# A nanobody against a Streptomyces DUF732 protein

The binder covers the target's N-terminal helix, the proline-rich loop that follows it, and the neighbouring helices. Nonpolar side chains on this surface lie among charged and polar ones. The target is a DUF732 domain-containing protein from an unclassified Streptomyces, and the sequence may be just one domain of it.

Target sequence: MDKIREAAGLPPSPKPGARADYLAALNAIDVRIIKPNKEDQAVSRGLNQCGSIKRHPDDEAKLAELALDRFTVSTRLPEIATPDTGRRINTAVHEHLCPDF

Starting nanobody: QVQLVESGGGLVQAGGSLRLSCAASGSISSISAMGWYRQAPGKERELVAAISSDGDNTYYADSVKGRFTISRDNAKNTVYLQMNSLKPEDTAVYYCAAHDLFRKVDYWGQGTQVTVSS

In silico complex, binder last:
């Protein structure tokens, strides 16, 4: 019953190792990006960001802006809400959650 | 556990409209997509429409494109299926479904009957 996931343009669930690597990559950017005890939320946000990466593969500025908004960096952490932070989030997402997108 | 509760089914004349609702509750943080399947008697269940949890990506079966619209209210964790220009061949039980990315398990509602009379 994976048809609904594929129809929605989403990658498969990450394996436990990929999940851990992704969370570590987010923490390496800034440990505040993942809210305390909200690791599942961070993964869910990343999987949705994968969909955005697939829809806008050549628009890095838009993807960076979407990442800052989706991970609530723009509102919670305005001091790091830069295009570079958004790009680093997208790299962590793409590399660990949806490398084939 | 995730619970899905459908509403809005019923009897309608051909050319008419219905709006289905599916409210999700429970452990919904890992739900990545929701959608609607339908099953007519003697037929296999088919995916009718789907929407990603962020609302940015939608899917429609060819048989319903242009007539059905899926939408999502994230504040209410509710997905809607607006069904316009209904035809007798749309008669089926409509099931809400939600995909959990971590468990590889879909959750299902109880189904709501849609009957389109000629």
């Amino acid at each position: 019953m994976d048809k609904i996931r594929e129809a929605a343009g989403l990658p498969p669930s990450p394996k436990p190792g990929a999940r851990a690597d992704y969370l570590a990559a987010l923490n390496a950017i800034d440990v505040r990006i993942i809210k305390p005890n909200k690791e599942d939320q961070a993964v869910s946000r990343g999987l949705n960001q994968c969909g955005s990466i697939k829809r806008h593969p050549d628009d890095e500025a838009k993807l960076a802006e979407l990442a800052l908004d989706r991970f609530t960096v723009s509102t919670r952490l305005p001091e790091i809400a830069t295009p570079d932070t958004g790009r680093r989030i997208n790299t962590a997402v793409h590399e660990h959650l949806c490398p084939d997108f | 556990q995730v619970q899905l509760v459908e509403s809005g089914g019923g009897l309608v004349q051909a050319g008419g409209s219905l709006r289905l609702s599916c409210a999700a509750s429970g452990s919904i943080s890992s739900i990545s997509a929701m959608g609607w399947y339908r099953q007519a008697p003697g037929k296999e269940r088919e995916l009718v429409a789907a929407i990603s949890s962020d609302g940015d990506n939608t899917y429609y079966a060819d048989s319903v494109k242009g007539r059905f619209t899926i939408s999502r209210d994230n504040a209410k964790n509710t997905v809607y299926l607006q069904m316009n220009s209904l035809k007798p061949e749309d008669t089926a039980v409509y099931y809400c479904a939600a995909h959990d990315l971590f468990r590889k398990v879909d959750y299902w509602g109880q189904g709501t009957q849609v009957t389109v009379s000629s």

Every structure and binding outcome here comes from computation, not experiment. Each trial is compared with the parent sequence, the best design up to that point. Numbering is sequential along each chain and follows no antibody scheme. Residues belong to the binder unless marked as the target's.

## CDR2 and CDR3 contacts

Trial 1 introduces Asn57Ile/Lys104Asp, and the variant is predicted to bind more tightly than the starting design. In CDR2, Asn57 lies against target Arg55, whereas Ile57 rests on target Ala8, a nonpolar match. In CDR3, Lys104 has no lasting contact, but Asp104 forms a salt bridge with target Arg5 and a hydrogen bond with target Ser13. Either mutation could explain the gain, and both enter the parent sequence.

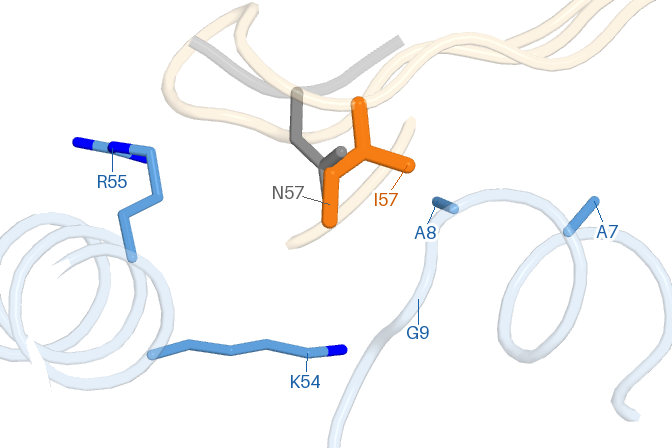
Asn57Ile near target Ala8 and Arg55, with the old side chain gray, the new one orange and target residues blue. Throughout, dashed lines are the polar contacts of just the one model drawn; a bond that most other predictions lack is treated as absent in the text.

Trial 2 sets Ile57Glu/Asp104Tyr against the parent sequence, and the predicted advantage goes to the parent. The variant cannot be placed reliably on the target. Putting a charge beside target Ala8 and removing the partner of target Arg5 are both plausible costs.

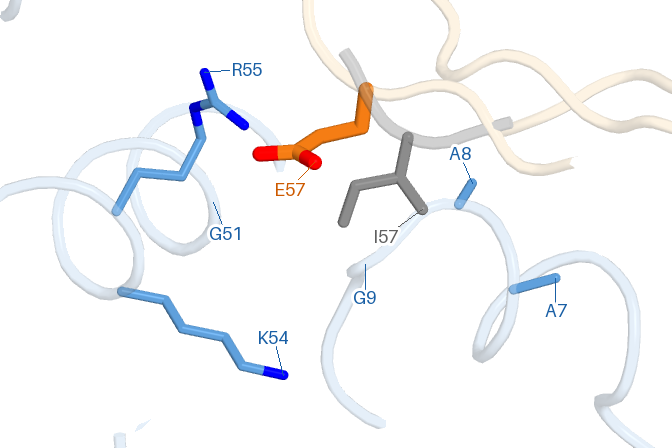
Ile57Glu near target Ala7, Ala8 and Arg55.

## CDR1 contacts

In trial 3, the Ser32Asp complex is expected to be weaker than that of the parent sequence. Ser32 sits against target Leu10, a poor neighbour for a carboxylate, although the modelled arrangement is too uncertain to confirm this explanation.

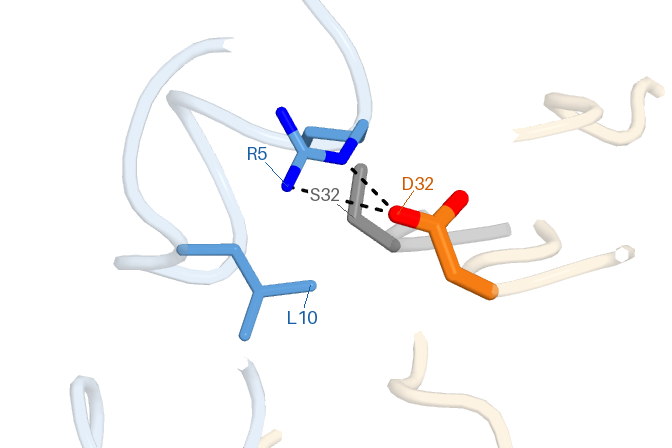
Ser32Asp with target Arg5 and Leu10.

When trial 4 introduces Ser29Thr/Gly35Leu, the modelled complex is far weaker. In the parent sequence, Ser29 touches target Asp40 and makes a backbone hydrogen bond with target Ser44, while Gly35 grazes target Ile4. The added bulk may not fit, but no dependable binding mode emerges to show where.

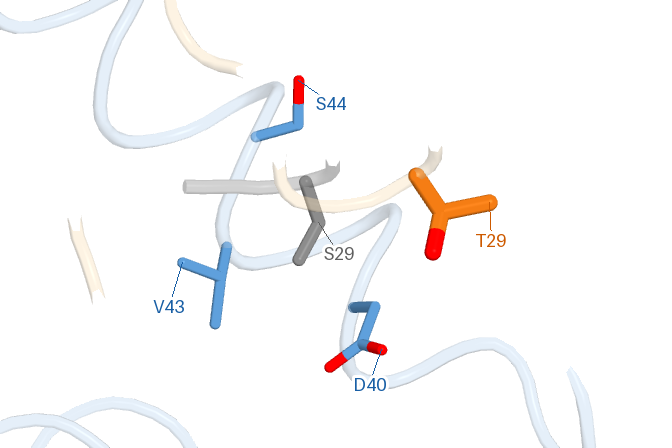
Ser29Thr with target Asp40, Val43 and Ser44.

## Around the target's proline-rich loop

The Gly55Ser/Leu101Phe variant of trial 5 is predicted to bind more tightly than the parent sequence. CDR2 position 55 makes no persistent contact with either residue. In CDR3, Phe101 keeps leucine's backbone hydrogen bond to target Ser13 and its packing on target Pro14 and Leu47, and adds packing on target Pro11 and Ser13. Aromatic rings sit well against prolines, which may outweigh the accompanying loss of the Asp104 salt bridge. Both mutations are carried forward.

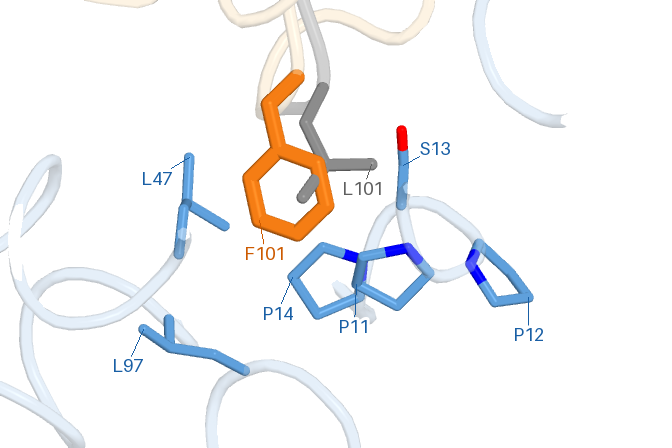
Leu101Phe among target Pro11, Ser13, Pro14 and Leu47.

Trial 6 tests Ser32Asp against the updated parent sequence, and the prediction favors the parent. Aspartate gives up serine's packing on target Leu10 and only brushes target Arg5 and Leu47. It apparently brings a charge to the interface without gaining a salt bridge.

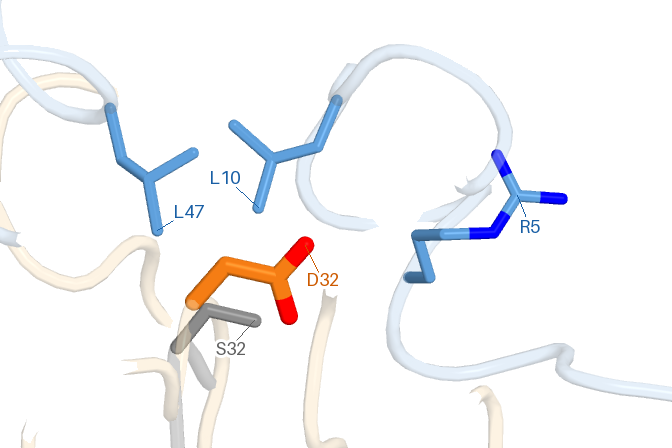
Ser32Asp with target Arg5, Leu10 and Leu47.

In trial 7, the Ile51Thr/Phe101Leu complex is computed to be weaker than the parent's. CDR2 position 51 hardly reaches target Ala8 before or after. Leu101 keeps the backbone hydrogen bond and lies against target Ser44 and Leu47, but leaves both prolines, the likelier source of the loss.

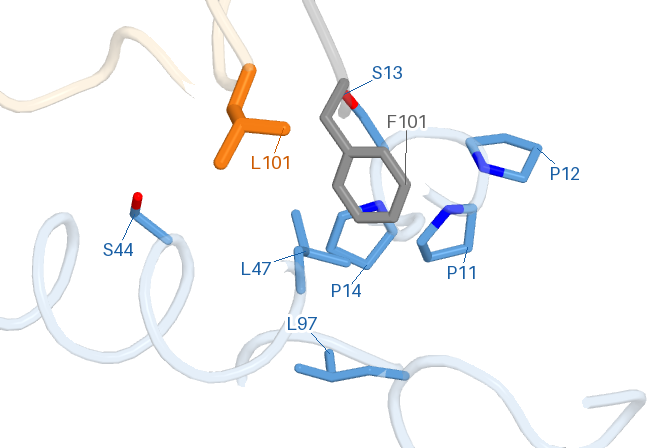
Phe101Leu with target Pro11, Pro14, Ser44 and Leu47.

## The target's N-terminal helix

With Ala33Val in trial 8, predicted binding is about the same. In CDR1, valine turns alanine's glancing contacts with target Ile4, Ala8 and Leu10 into real packing. Ser32 loses its hold on target Leu10, however, which may cancel the benefit. The parent sequence keeps Ala33.

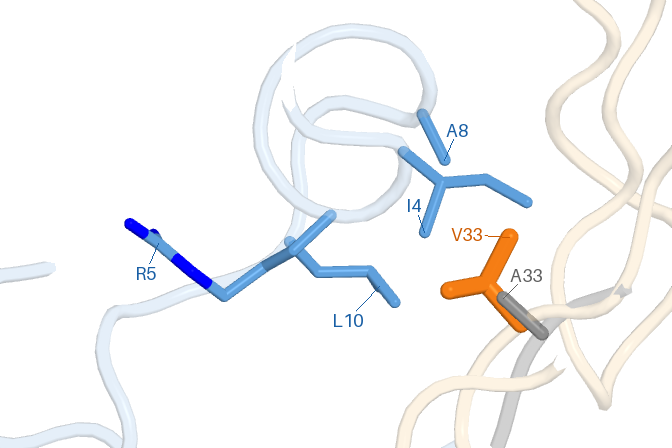
Ala33Val with target Ile4, Ala8 and Leu10.

The Ala33Tyr variant of trial 9 is expected to bind far less tightly than the parent sequence. The model finds no convincing placement for it. The space between target Ile4, Ala8 and Leu10 probably has room for valine but not for an aromatic ring.

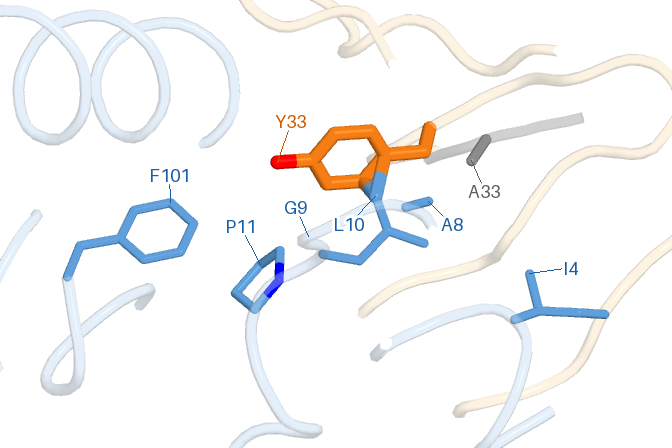
Ala33Tyr near target Ile4, Ala8, Leu10 and Pro11.

## The target helix bearing Ser44, Leu47 and Asn48

Trial 10 compares Asp54Leu/Phe101Leu with the parent sequence, and the computed advantage stays with the parent. In CDR2, Asp54 only skims target Asn48, while Leu54 reaches the target's Leu10, Pro11, Leu47 and Phe101. The binder's Leu101, meanwhile, retains packing only on target Pro14. Losing the ring may cost more than Leu54 supplies, though the two effects are not separated.

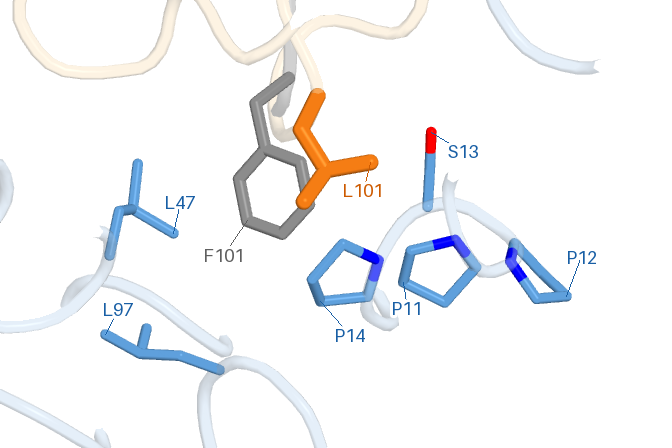
Phe101Leu with target Pro11, Pro14, Leu47 and Leu97.

In trial 11, the Asp54Tyr complex is predicted to be far tighter than the parent's. Tyrosine replaces a barely engaged charge with a broad side chain that lies on target Ser44 and Leu47, and it adds a backbone hydrogen bond with target Asn48. A ring with a polar tip plausibly suits this mixed helix face. His99 in CDR3 also gains a hydrogen bond to target Ser13. Tyr54 joins the parent sequence.

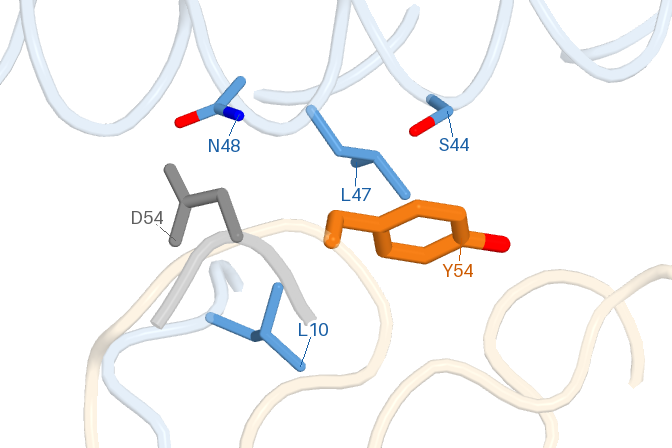
Asp54Tyr with target Ser44, Leu47 and Asn48.

## Contacts around target Ile4, Leu10 and Ser13

When trial 12 introduces Gly35Ile/Phe101Asn, the modelled complex is far weaker. Its geometry is unresolved. Isoleucine may crowd the spot where Gly35 approaches target Ile4, and small, polar asparagine is unlikely to replace the ring's packing on target Pro11, Pro14, Leu47 and Leu97.

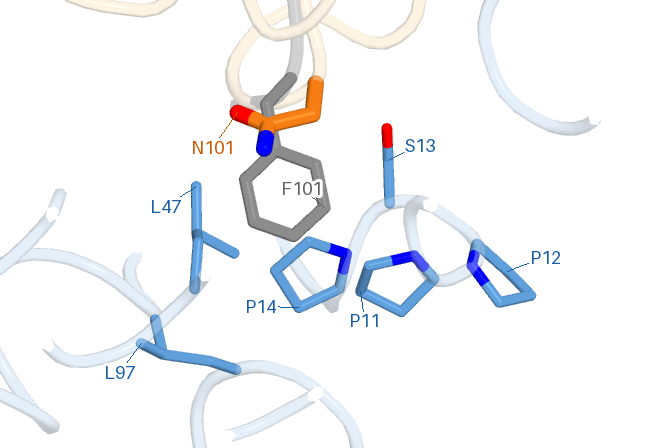
Phe101Asn, laid onto the earlier design's pose, with target Pro11, Pro14, Leu47 and Leu97.

The Ser32Asp/Ser52Thr variant of trial 13 is predicted to bind far less tightly than the parent sequence. In CDR2, Thr52 presses on target Leu10, which serine only grazes, while Asp32 stays marginal to target Arg5 and Leu10. Tyr54 loses its packing on target Ser44 and its hydrogen bond with target Asn48. Asp32 is unfavorable alone in earlier trials, so threonine's share is unclear.

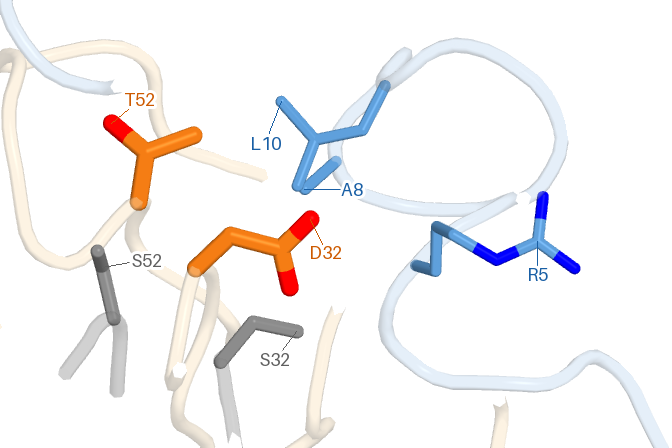
Ser52Thr and Ser32Asp with target Arg5, Ala8 and Leu10.

Trial 14 sets His99Ser/Asp104Tyr against the parent sequence, and the prediction strongly favors the parent. His99 packs on target Arg5 and hydrogen-bonds to target Ser13, and the shorter serine keeps neither interaction. Tyr104 still meets target Ser13, bonding to its backbone. Framework Tyr37 also loses its hydrogen bonds to the backbone of target Asp2 and Ile4, suggesting a looser hold on the N-terminus.

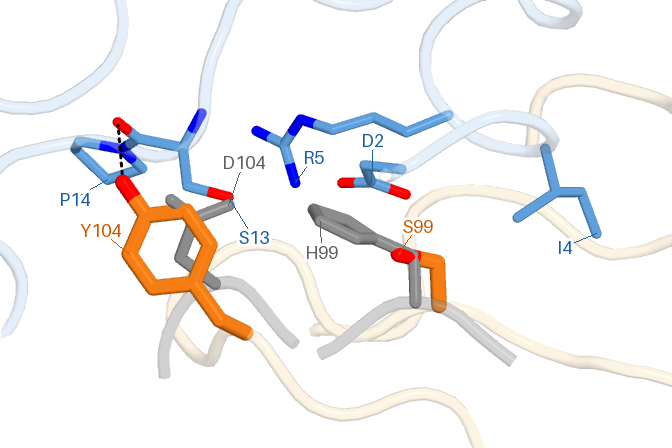
His99Ser and Asp104Tyr with target Asp2, Ile4, Arg5 and Ser13.

## The patch by target Val43 and the interface rim

In trial 15, the Ser55Thr/Phe102Met complex is computed to be far weaker than the parent's. In CDR3, Phe102 covers target Pro14, Ala18, Arg19, Val43 and Leu97. Flexible methionine keeps most of these but trades Val43 for target Leu47. Ser55 scarcely meets target Asn48, whereas Thr55 bonds to the backbone of target Ala8 and touches target Lys54. Tyr54 shifts off target Ser44, so either mutation may be unsettling the fit.

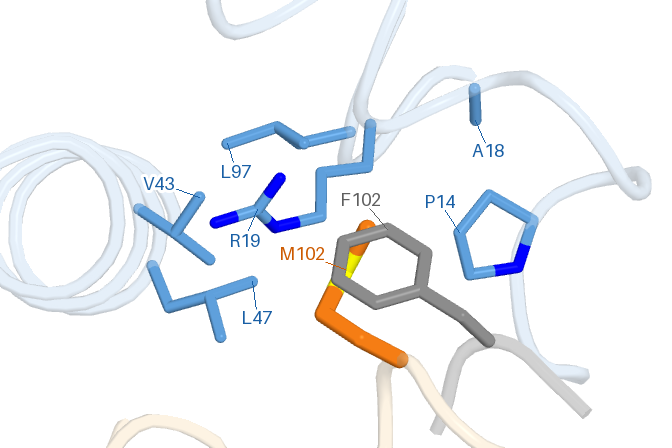
Phe102Met with target Pro14, Arg19, Val43, Leu47 and Leu97.

With Ser32His/Phe102Arg in trial 16, the predicted complex is far weaker. His32 gains packing on target Leu10, Ser44 and Leu47 and a hydrogen bond to that serine, but Tyr54 loses target Leu47. Arg102 forms a salt bridge with target Asp40, yet abandons the ring's packing and approaches the like charge of target Arg19. The new polar contacts apparently fail to compensate.

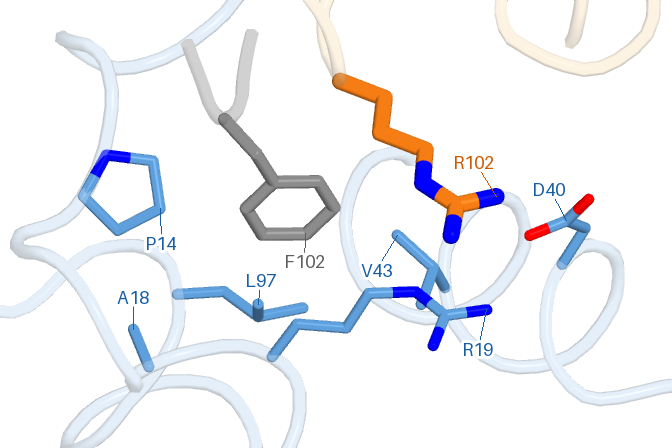
Phe102Arg with target Arg19, Asp40, Val43 and Leu97.

The Tyr59His/Asp104His variant of trial 17 is expected to bind far less tightly than the parent sequence. In CDR2, the smaller His59 keeps target Ala7 but loses target Met1, as does framework Leu47. His104 touches target Ser13 without aspartate's hydrogen bond. Both losses may contribute.

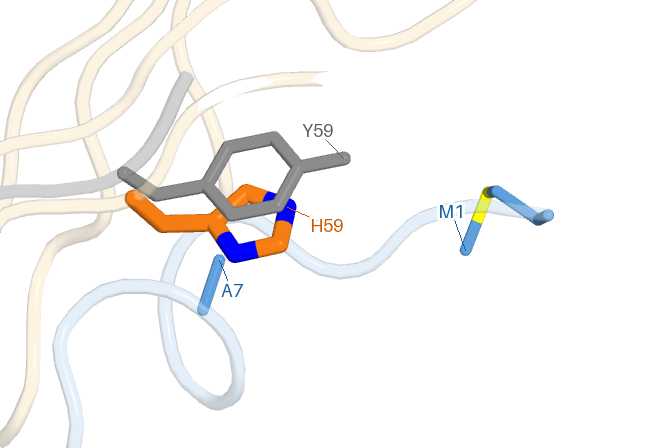
Tyr59His with target Met1 and Ala7.

Trial 18 compares Phe102Gln with the parent sequence, and the parent has a large predicted advantage. Polar glutamine makes no stable contact with the patch that phenylalanine covers. Phe101 also loses target Pro11, and His99 its hydrogen bond, suggesting that the ring at 102 helps seat the rest of CDR3.

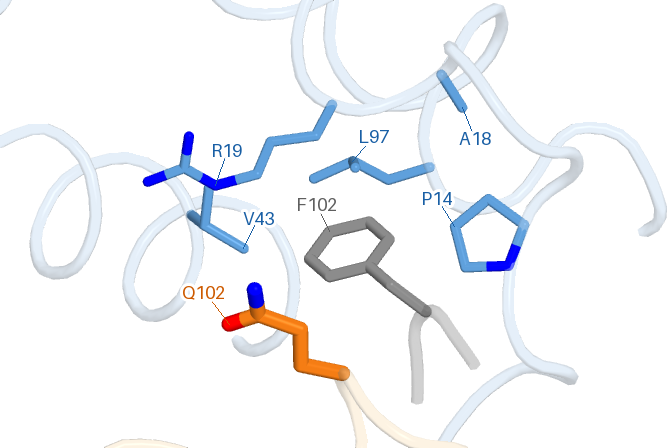
Phe102Gln with target Pro14, Ala18, Arg19, Val43 and Leu97.

## What the predictions favor

The best design is the trial 11 variant, Asp54Tyr/Gly55Ser/Asn57Ile/Leu101Phe/Lys104Asp. It has a confidently modelled interface and is predicted to bind far more tightly than the starting nanobody.

Final sequence: QVQLVESGGGLVQAGGSLRLSCAASGSISSISAMGWYRQAPGKERELVAAISSYSDITYYADSVKGRFTISRDNAKNTVYLQMNSLKPEDTAVYYCAAHDFFRDVDYWGQGTQVTVSS

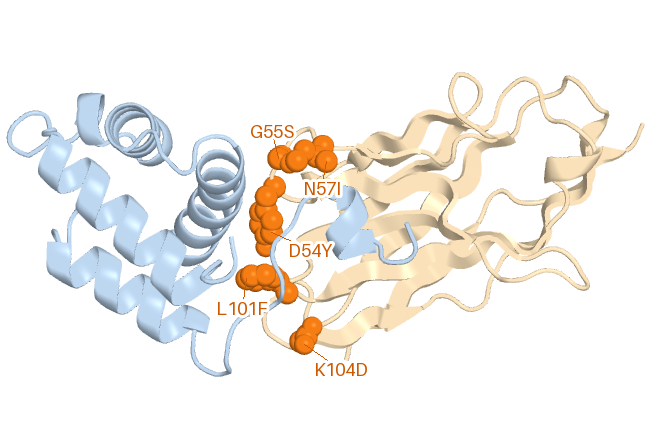
The whole final complex, with the target pale blue, the binder pale orange and side chains that differ from the start as orange spheres.

The predictions favor aromatic side chains at binder positions 54, 101 and 102. Tyr54 covers target Ser44 and Leu47, Phe101 lies along the proline-rich loop, and Phe102 fills the patch by target Val43 and Leu97. Single mutations support Tyr54 and Phe102, while the case for Phe101 rests on consistent paired trials.

Around this core, the favored design hydrogen-bonds to target Ser13 through His99 and Asp104, and places nonpolar Ile57 on target Ala8. Tyr37, Leu47 and Tyr59 hold the target's N-terminus. The individual contributions of these residues are not isolated.

The predictions argue against aspartate at 32, anything as large as tyrosine at 33, and polar replacements for either CDR3 phenylalanine. Bulk at 35 is also suspect, though it is tested only alongside other mutations. Added contacts are of little predicted value when they come at the expense of the aromatic packing.